# Side-chain requirements of a minibinder for a DDI1-type aspartic peptidase

The target was an aspartic peptidase DDI1-type domain-containing protein from Poaceae.

Target sequence: MPSECVKMTTECSAAIMDAPLQKNADPRCPTIPCSIGALNIDKALCDLGASVSVMPKSVFNKMKLPKPEPTSMCLELADRSVRYPEGIAEDVPVKIGENLVPVDFIILEMGRDSKSPLILGRPFLKTAQANINIGKGKIKFNINGKSSSFKFRPRYKMCRAIEVDEA

Starting minibinder sequence: QLPAFINYLQSLPEAYASEENFFRLPRIYFKYMERAQREYAEGKLRTAEDYQRMLDEFLRDIREETAQ

Here is the predicted structure of the unmutated complex.
Amino acid sequence: MPSECVKMTTECSAAIMDAPLQKNADPRCPTIPCSIGALNIDKALCDLGASVSVMPKSVFNKMKLPKPEPTSMCLELADRSVRYPEGIAEDVPVKIGENLVPVDFIILEMGRDSKSPLILGRPFLKTAQANINIGKGKIKFNINGKSSSFKFRPRYKMCRAIEVDEA
Amino acid sequence: QLPAFINYLQSLPEAYASEENFFRLPRIYFKYMERAQREYAEGKLRTAEDYQRMLDEFLRDIREETAQ
């Protein structure tokens, strides 16, 4: 396994490959709406297991951003395949609720440009002071003293387990 | 008043934005957000005059960036 590659989580890998995580799985990862300039993104994936944030090249091309800076980084997906990014876009202003957050994105060509998700990894989640409650399907941010809260669909088994344990 | 000041600075780049500069102007906001937090923690941002001076510098940087 190459030591230069950044390993991607199963959820990020599935998103990059435009494939289901597992054929019979119903993954319920945190997603949030956000915007970059005039571009609205309904569902950005929030993944604490991802050490980088990823922007599909199709999304990058919709913005009038400078060409991405070169990178020697590679991404290793969950199936051991390797992807080579187009480059890095630094300090991209992402609006989440009423808050503007700087995010560094790895620009990656993906298989379905109209459906490819934006992936927000650990560096973003730490900057935004994210608190994720998977059982209640809520993610909360605290940015510059301002709180924003978003609901996402909780995992079914987690919700059942909580109800059974309480009874 | 620091969170309200930062929120006001955050709102200003949109007023000057174009399709060609929308990503550059928020970077000025990021610079001043960090500076305001640091100077507040150091006790250098206390009076209305301190805040006004920082706002004036911010607006100058915004105008310079848009004047190319």
């Amino acid at each position: 396994m190459p030591s230069e590659c950044v390993k991607m989580t199963t959820e990020c890998s599935a998103a990059i490959m435009d494939a289901p995580l597992q054929k019979n799985a119903d993954p319920r990862c945190p997603t949030i709406p956000c915007s970059i300039g005039a571009l609205n993104i309904d569902k950005a994936l929030c993944d604490l297991g991802a050490s980088v944030s990823v922007m599909p090249k199709s999304v990058f091309n919709k913005m009038k951003l400078p060409k991405p800076e070169p990178t020697s980084m590679c991404l290793e997906l969950a199936d051991r395949s390797v992807r080579y990014p187009e480059g890095i876009a630094e300090d991209v202003p992402v609006k989440i609720g009423e808050n503007l957050v700087p995010v560094d994105f790895i620009i990656l060509e993906m298989g379905r440009d109209s459906k490819s998700p934006l992936i927000l990894g650990r560096p973003f989640l730490k900057t935004a002071q994210a608190n994720i409650n998977i059982g209640k399907g809520k993610i909360k941010f605290n940015i510059n003293g301002k709180s924003s809260s978003f609901k996402f669909r909780p995992r079914y088994k987690m919700c059942r387990a909580i109800e059974v344990d309480e009874a | 008043q620091l969170p309200a000041f930062i929120n006001y600075l955050q709102s200003l780049p949109e007023a000057y934005a174009s399709e060609e500069n929308f990503f550059r102007l928020p970077r000025i906001y990021f610079k001043y957000m960090e500076r305001a937090q640091r100077e507040y923690a150091e006790g250098k941002l206390r009076t209305a005059e301190d805040y006004q001076r920082m706002l004036d510098e911010f607006l100058r940087d915004i105008r310079e960036e848009t004047a190319q």

All structures and binding effects described here, however plausible, were computed rather than measured.

## Step 1: Gln10Glu and Glu19Asp

With the starting sequence as the baseline, Gln10Glu with Glu19Asp lowered predicted affinity. Gln10, in the binder's first helix, had hydrogen-bonded to the backbone of target Glu98 and Leu100, while the binder's loop residue Glu19 had rested against target Lys64. The variant could not be placed on the target with confidence, so its contacts were unknown. Glutamate lacks the amide hydrogens of glutamine and would bring a negative charge near target Glu98, which may have contributed, although the swaps were not tested separately. Neither was kept.

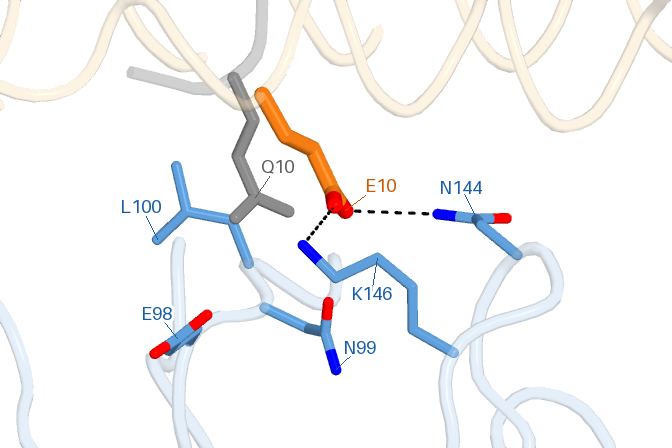
Gln10Glu, with the old side chain in gray, the new one in orange, and target Glu98, Asn99, Leu100, Asn144 and Lys146 in blue. Only one of the repeated predictions is pictured each time, with dashes for its possible hydrogen bonds; the description keeps to bonds found in a majority of the models.

## Step 2: Ile6Arg and Pro26Arg

All told, the variant with Ile6Arg and Pro26Arg was predicted to bind far more weakly, and it was discarded. Binder Ile6 had lain against target Asn144, and Pro26, in the binder's second helix, against target Pro93 and Leu100. No reliable arrangement of the new complex emerged. A long, charged arginine would plausibly fit badly against that nonpolar patch, though either swap could have caused the loss.

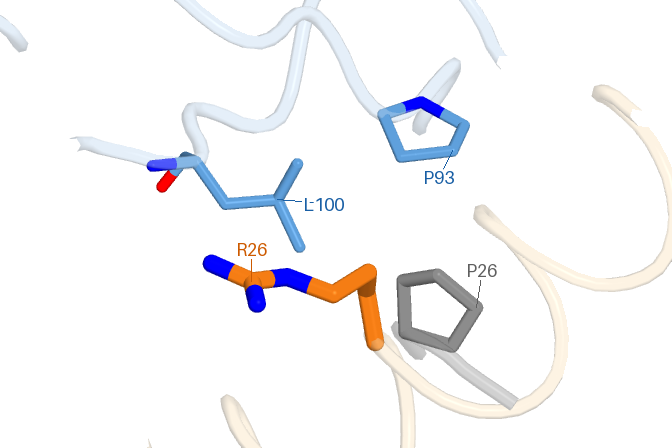
Pro26Arg beside target Pro93 and Leu100, with the variant superimposed on the earlier design's pose.

## Step 3: Phe30Val

Against the starting sequence, Phe30Val came out far weaker in predicted binding and was set aside. From the binder's second helix, the Phe30 ring had covered Pro93, Leu100, Val101 and Pro102 on the target's strands. The variant's binding mode was uncertain, but valine is also hydrophobic, so this single swap suggested that the size and shape of the side chain mattered here.

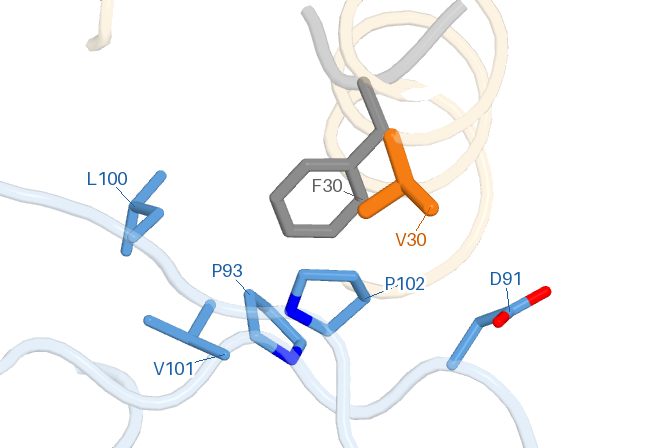
Phe30Val with target Asp91, Pro93, Leu100, Val101 and Pro102.

## Step 4: Glu34Lys

With Glu34Lys in place, the target was expected to be held more tightly. Glu34, in the binder's second helix, had made no lasting contact, whereas lysine formed a salt bridge with Asp91 in a target loop. Binder Asn7 also gained a hydrogen bond to the backbone of target Asn144. Replacing a like charge with an opposite one near the aspartate was the likeliest explanation. This variant became the parent sequence, on which further swaps were made and judged.

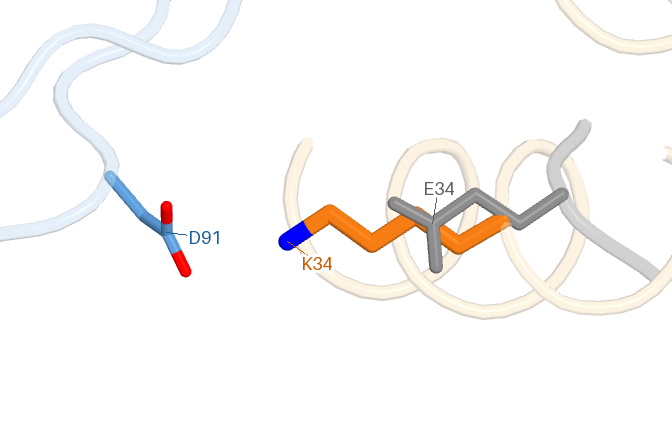
Glu34Lys and target Asp91.

## Step 5: Ile6His and Gln10Met

The variant with Ile6His and Gln10Met was modelled to bind worse than the parent sequence, which was retained. Binder His6 exchanged the isoleucine's contact with target Asn144 for hydrogen bonds to target Asn99 and the Glu98 backbone. Binder Met10 still touched target Leu100 but lacked the glutamine's backbone hydrogen bonds, and binder Asn7 lost its bond to target Asn144. The histidine's new bonds apparently did not make up for these losses.

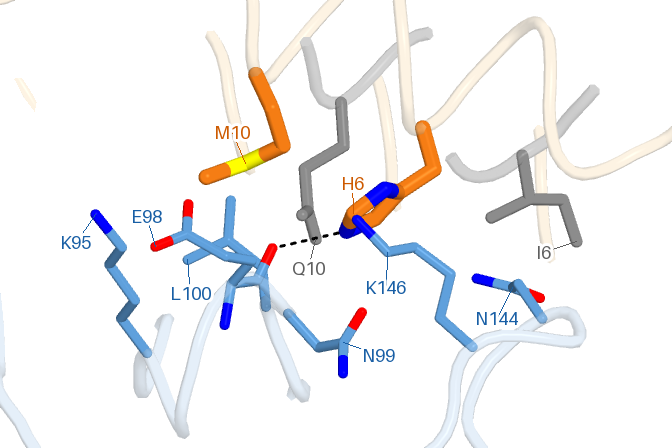
Gln10Met and Ile6His near target Glu98, Asn99, Leu100 and Asn144, with the old binder superimposed on the new pose.

## Step 6: Asn7Lys and Glu19Gly

With the parent sequence as the baseline, Asn7Lys with Glu19Gly lowered computed affinity. In the binder's first helix, Lys7 gave up the hydrogen bond to the backbone of target Asn144 and set a positive charge close to target Lys146, a probable source of repulsion. Binder Glu19 had only grazed target Lys64, so glycine removed little contact, although it may have loosened the loop. Both swaps were dropped.

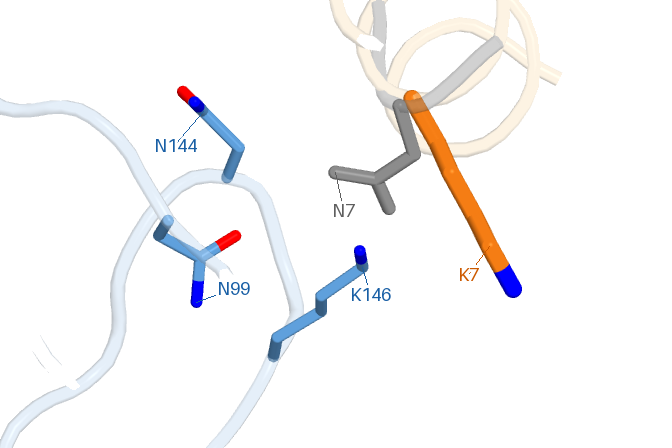
Asn7Lys with target Asn99, Asn144 and Lys146.

## Step 7: Pro3Asn and Pro26Ala

Overall, the variant with Pro3Asn and Pro26Ala was predicted to bind more strongly, and it became the parent sequence. Binder Asn3 settled against target Asn144, which the proline had hardly reached. Binder Ala26 stayed on target Pro93 but no longer met Leu100. Nearby, binder Phe22 left target Ile36 and Leu65 for Leu100, and binder Phe23 gained target Ile36 and Met63. Proline cannot donate a backbone hydrogen bond, so its removal may have relaxed the second helix and let these rings resettle, but neither swap could be credited alone.

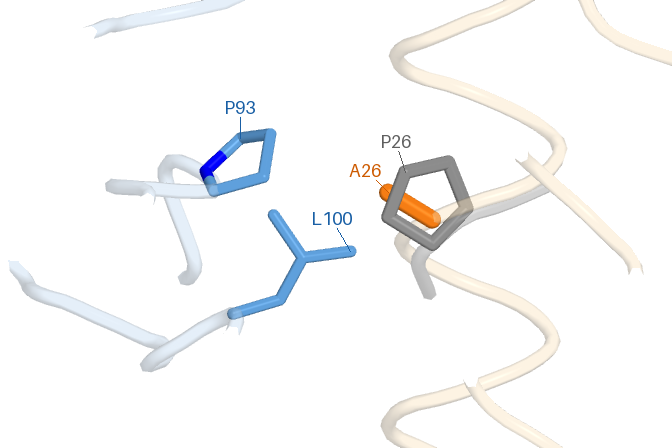
Pro26Ala with target Pro93 and Leu100.

## Step 8: Ile6Leu

Compared with the parent sequence, Ile6Leu was roughly equivalent in predicted binding and was not adopted. Leucine lay against target Asn144 as isoleucine had. Binder Gln10 gained a hydrogen bond to target Asn99, while binder Tyr29 lost contact with target Leu100 and binder Gln37 lost its hydrogen bond to target Asn144. The position seemed to accept either aliphatic shape.

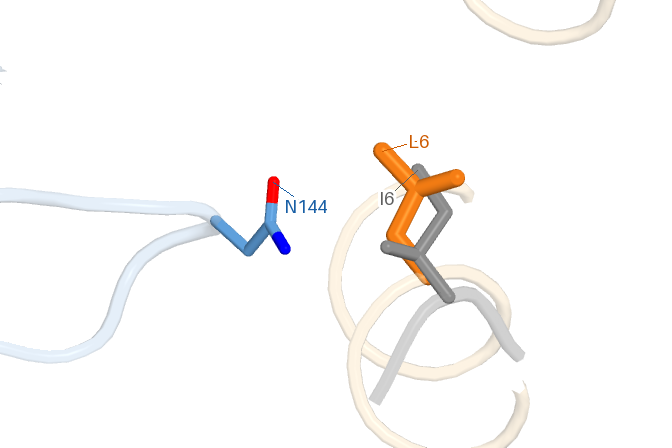
Ile6Leu beside target Asn144.

## Step 9: Pro13Met and Gln37Lys

With Pro13Met and Gln37Lys in place, the target was predicted to be held more tightly, and both swaps entered the parent sequence. Binder Met13 just brushed target Leu100, where proline had made no consistent contact, and binder Lys37 hydrogen-bonded to target Asn144 as glutamine had. These small differences did not explain the gain. A steadier first helix after removal of the proline was one untested possibility.

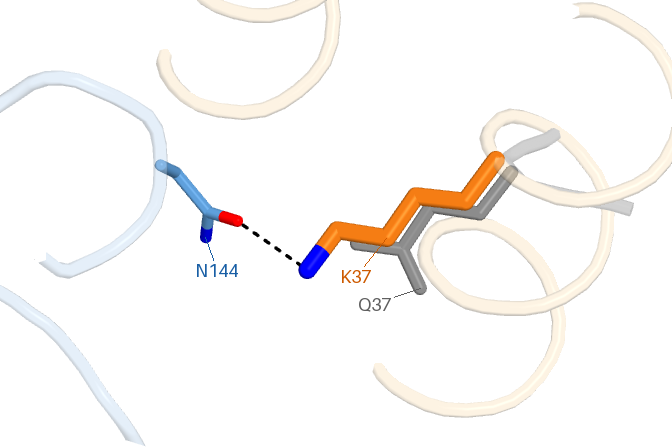
Gln37Lys beside target Asn144.

## Step 10: Phe30Leu

The Phe30Leu variant was computed to bind worse and was not kept. In the parent sequence, the ring spanned target Asp91, Pro93, Leu100, Val101 and Pro102, of which leucine retained only the prolines. Binder Phe22 also lost target Pro93, although binder Lys34 gained target Pro102. Like valine, leucine appeared unable to replace the broad aromatic face.

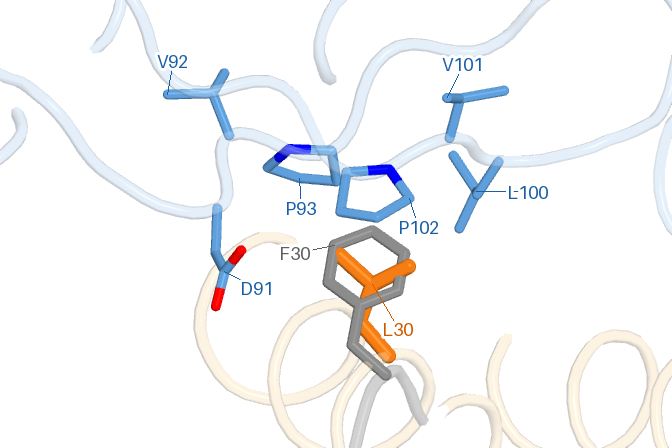
Phe30Leu with target Asp91, Val92, Pro93, Leu100, Val101 and Pro102.

## Step 11: Gln10Phe and Phe30Met

Relative to the parent sequence, Gln10Phe with Phe30Met greatly lowered predicted affinity, and the pair was discarded. Binder Phe10 lay along target Glu98, Asn99 and Leu100 but could not hydrogen-bond to their backbone. Binder Met30 kept target Asp91, Pro93 and Pro102 while losing Leu100 and Val101. The size of the decline may have reflected the weakening of an anchor on each helix at once.

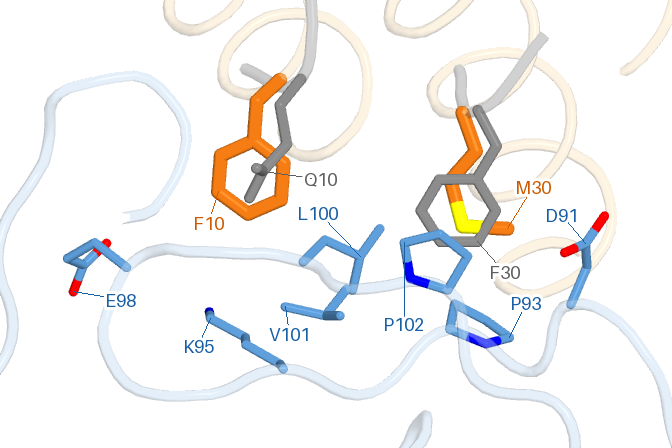
Phe30Met and Gln10Phe with target residues including Pro93, Glu98, Leu100, Val101 and Pro102.

## Step 12: Asn7Glu and Gln10Leu

All told, the variant with Asn7Glu and Gln10Leu was expected to bind more weakly. Binder Glu7 formed a salt bridge with target Lys146 but gave up hydrogen bonds to target Asn99 and the Asn144 backbone. Binder Leu10 retained only packing against target Leu100, and binder Arg27 lost its bond to the backbone of target Asp91. The new charge pair apparently could not replace the amides' hydrogen bonds, and the parent sequence stood.

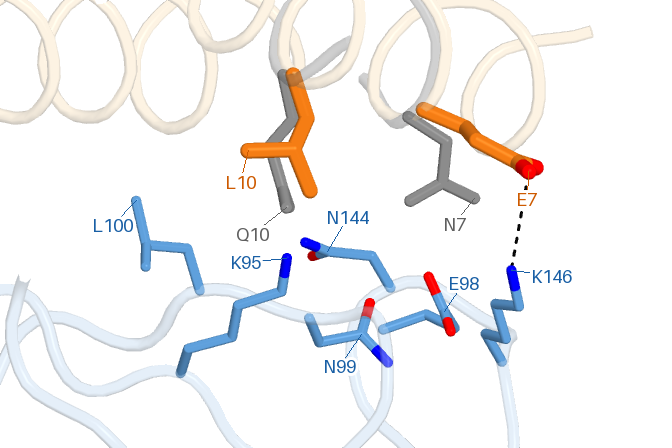
Gln10Leu and Asn7Glu with target Lys95, Glu98, Asn99, Leu100, Asn144 and Lys146.

## Step 13: Asn7Leu and Lys34Leu

Against the parent sequence, Asn7Leu with Lys34Leu was weaker in modelled binding and was rejected. Binder Leu7 made only glancing contact with target Asn99 and Lys146, without the asparagine's hydrogen bonds, and binder Leu34 could not form the salt bridge to target Asp91. Binder Arg27 also lost its bond to that aspartate's backbone, and binder Met33 parted from target Pro102. Leucine seemed to offer little packing in return for the polar contacts removed.

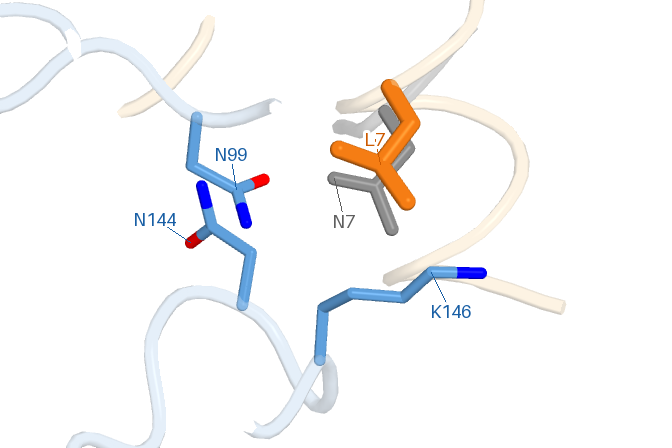
Asn7Leu with target Asn99, Asn144 and Lys146.

## Step 14: Asn3Val and Phe30Val

Had Asn3Val and Phe30Val been adopted, the target would have been held far more weakly, according to the prediction. Binder Val3 kept target Asn144 but lost Gly145, and binder Val30 reached only target Asp91 and Pro102. Binder Arg27 lost its bonds to the backbone of target Glu90 and Asp91, and binder Asn7 no longer rested on target Lys146. Since Phe30Val alone had been very costly in step 3, it probably accounted for much of this result.

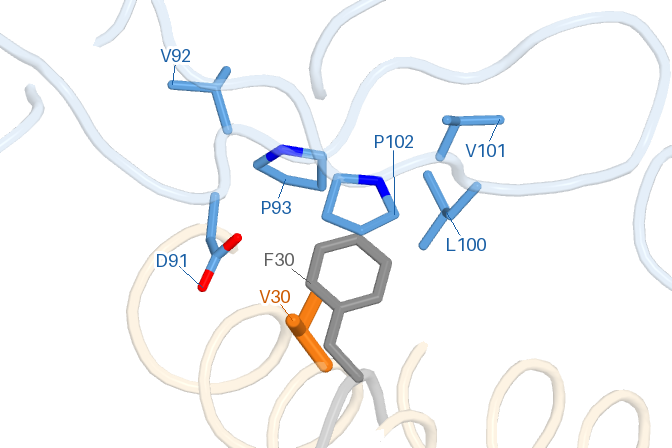
Phe30Val with target Asp91, Val92, Pro93, Leu100, Val101 and Pro102.

## Step 15: Phe23Arg and Lys34Ala

The variant with Phe23Arg and Lys34Ala was predicted to bind far worse and was set aside. Phe23, early in the binder's second helix, had nestled against target Ile36, Met63, Leu65 and Pro93. Arginine kept only Leu65 of these and added a hydrogen bond to the backbone of target Glu90. Binder Ala34 lacked the salt bridge to target Asp91, binder Arg27 lost its bond to the same residue, and binder Tyr29 left target Leu100. Lost hydrophobic burial and lost charge pairing probably both contributed.

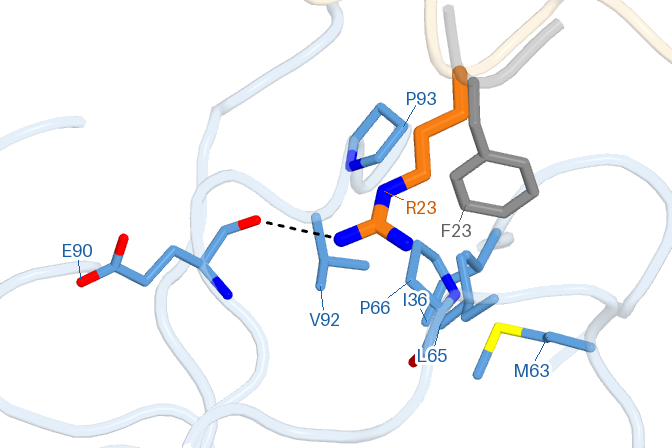
Phe23Arg with target residues including Ile36, Met63, Leu65, Glu90 and Pro93.

## Step 16: Asn3Asp

With the parent sequence as the baseline, Asn3Asp left predicted affinity about where it was, and it was not carried forward. Aspartate lay against target Asn144 and Gly145 just as asparagine had, although binder Arg27 lost its bond to the backbone of target Asp91. The similar shapes of the two side chains probably preserved the fit despite the added charge.

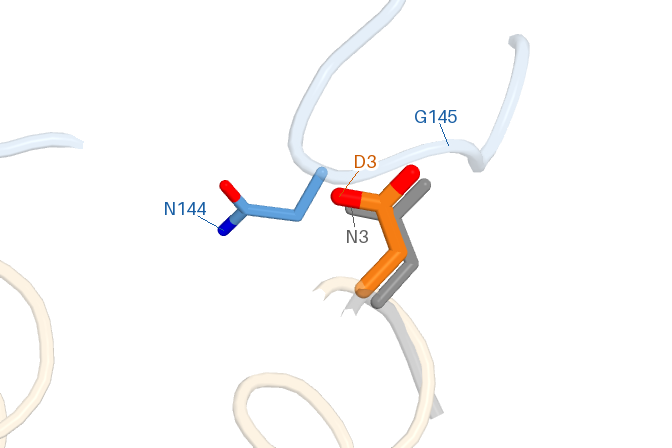
Asn3Asp with target Asn144 and Gly145.

## The resulting design and the target's preferences

The best design was the variant from step 9, which differed from the start by Pro3Asn, Pro13Met, Pro26Ala, Glu34Lys and Gln37Lys. It was predicted to bind far better than the starting sequence, and its interface was modelled with confidence.

Final minibinder sequence: QLNAFINYLQSLMEAYASEENFFRLARIYFKYMKRAKREYAEGKLRTAEDYQRMLDEFLRDIREETAQ

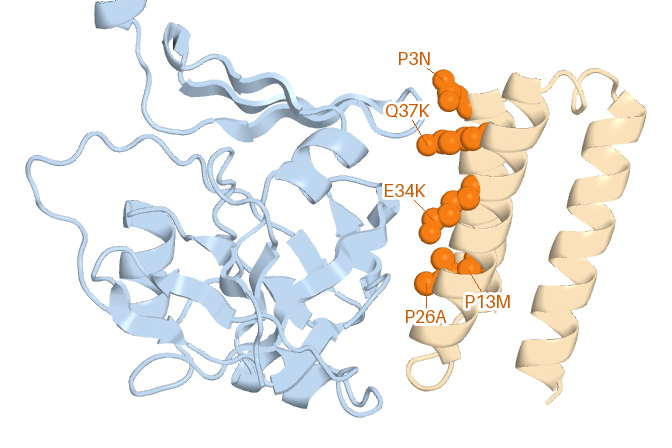
The whole final complex, with the target in pale blue, the binder in pale orange and the side chains that differ from the start as orange spheres.

The predictions favored a binder with an aromatic core on its second helix. Binder Phe30 covered the target's strands around Pro93, Leu100, Val101 and Pro102, and every variant with an aliphatic replacement fared worse. Binder Phe23 extended this core toward target Ile36, Met63 and Leu65, though it was tested only in a paired swap. Beside the core, a positive side chain at binder position 34 was favored as a partner for target Asp91.

On the first helix, the predictions favored the neutral amides Asn7 and Gln10, which hydrogen-bonded to the target's backbone, although this evidence also came from paired swaps. Binder positions 3 and 6 tolerated conservative changes. Designs without proline at binder positions 3, 13 and 26 were preferred, even if no removal was isolated. The features to avoid, on these predictions, were a smaller side chain at binder position 30, arginine facing the target's hydrophobic patches, like charges beside target Asp91 or Lys146, and nonpolar replacements for the side chains that bonded to the target's backbone.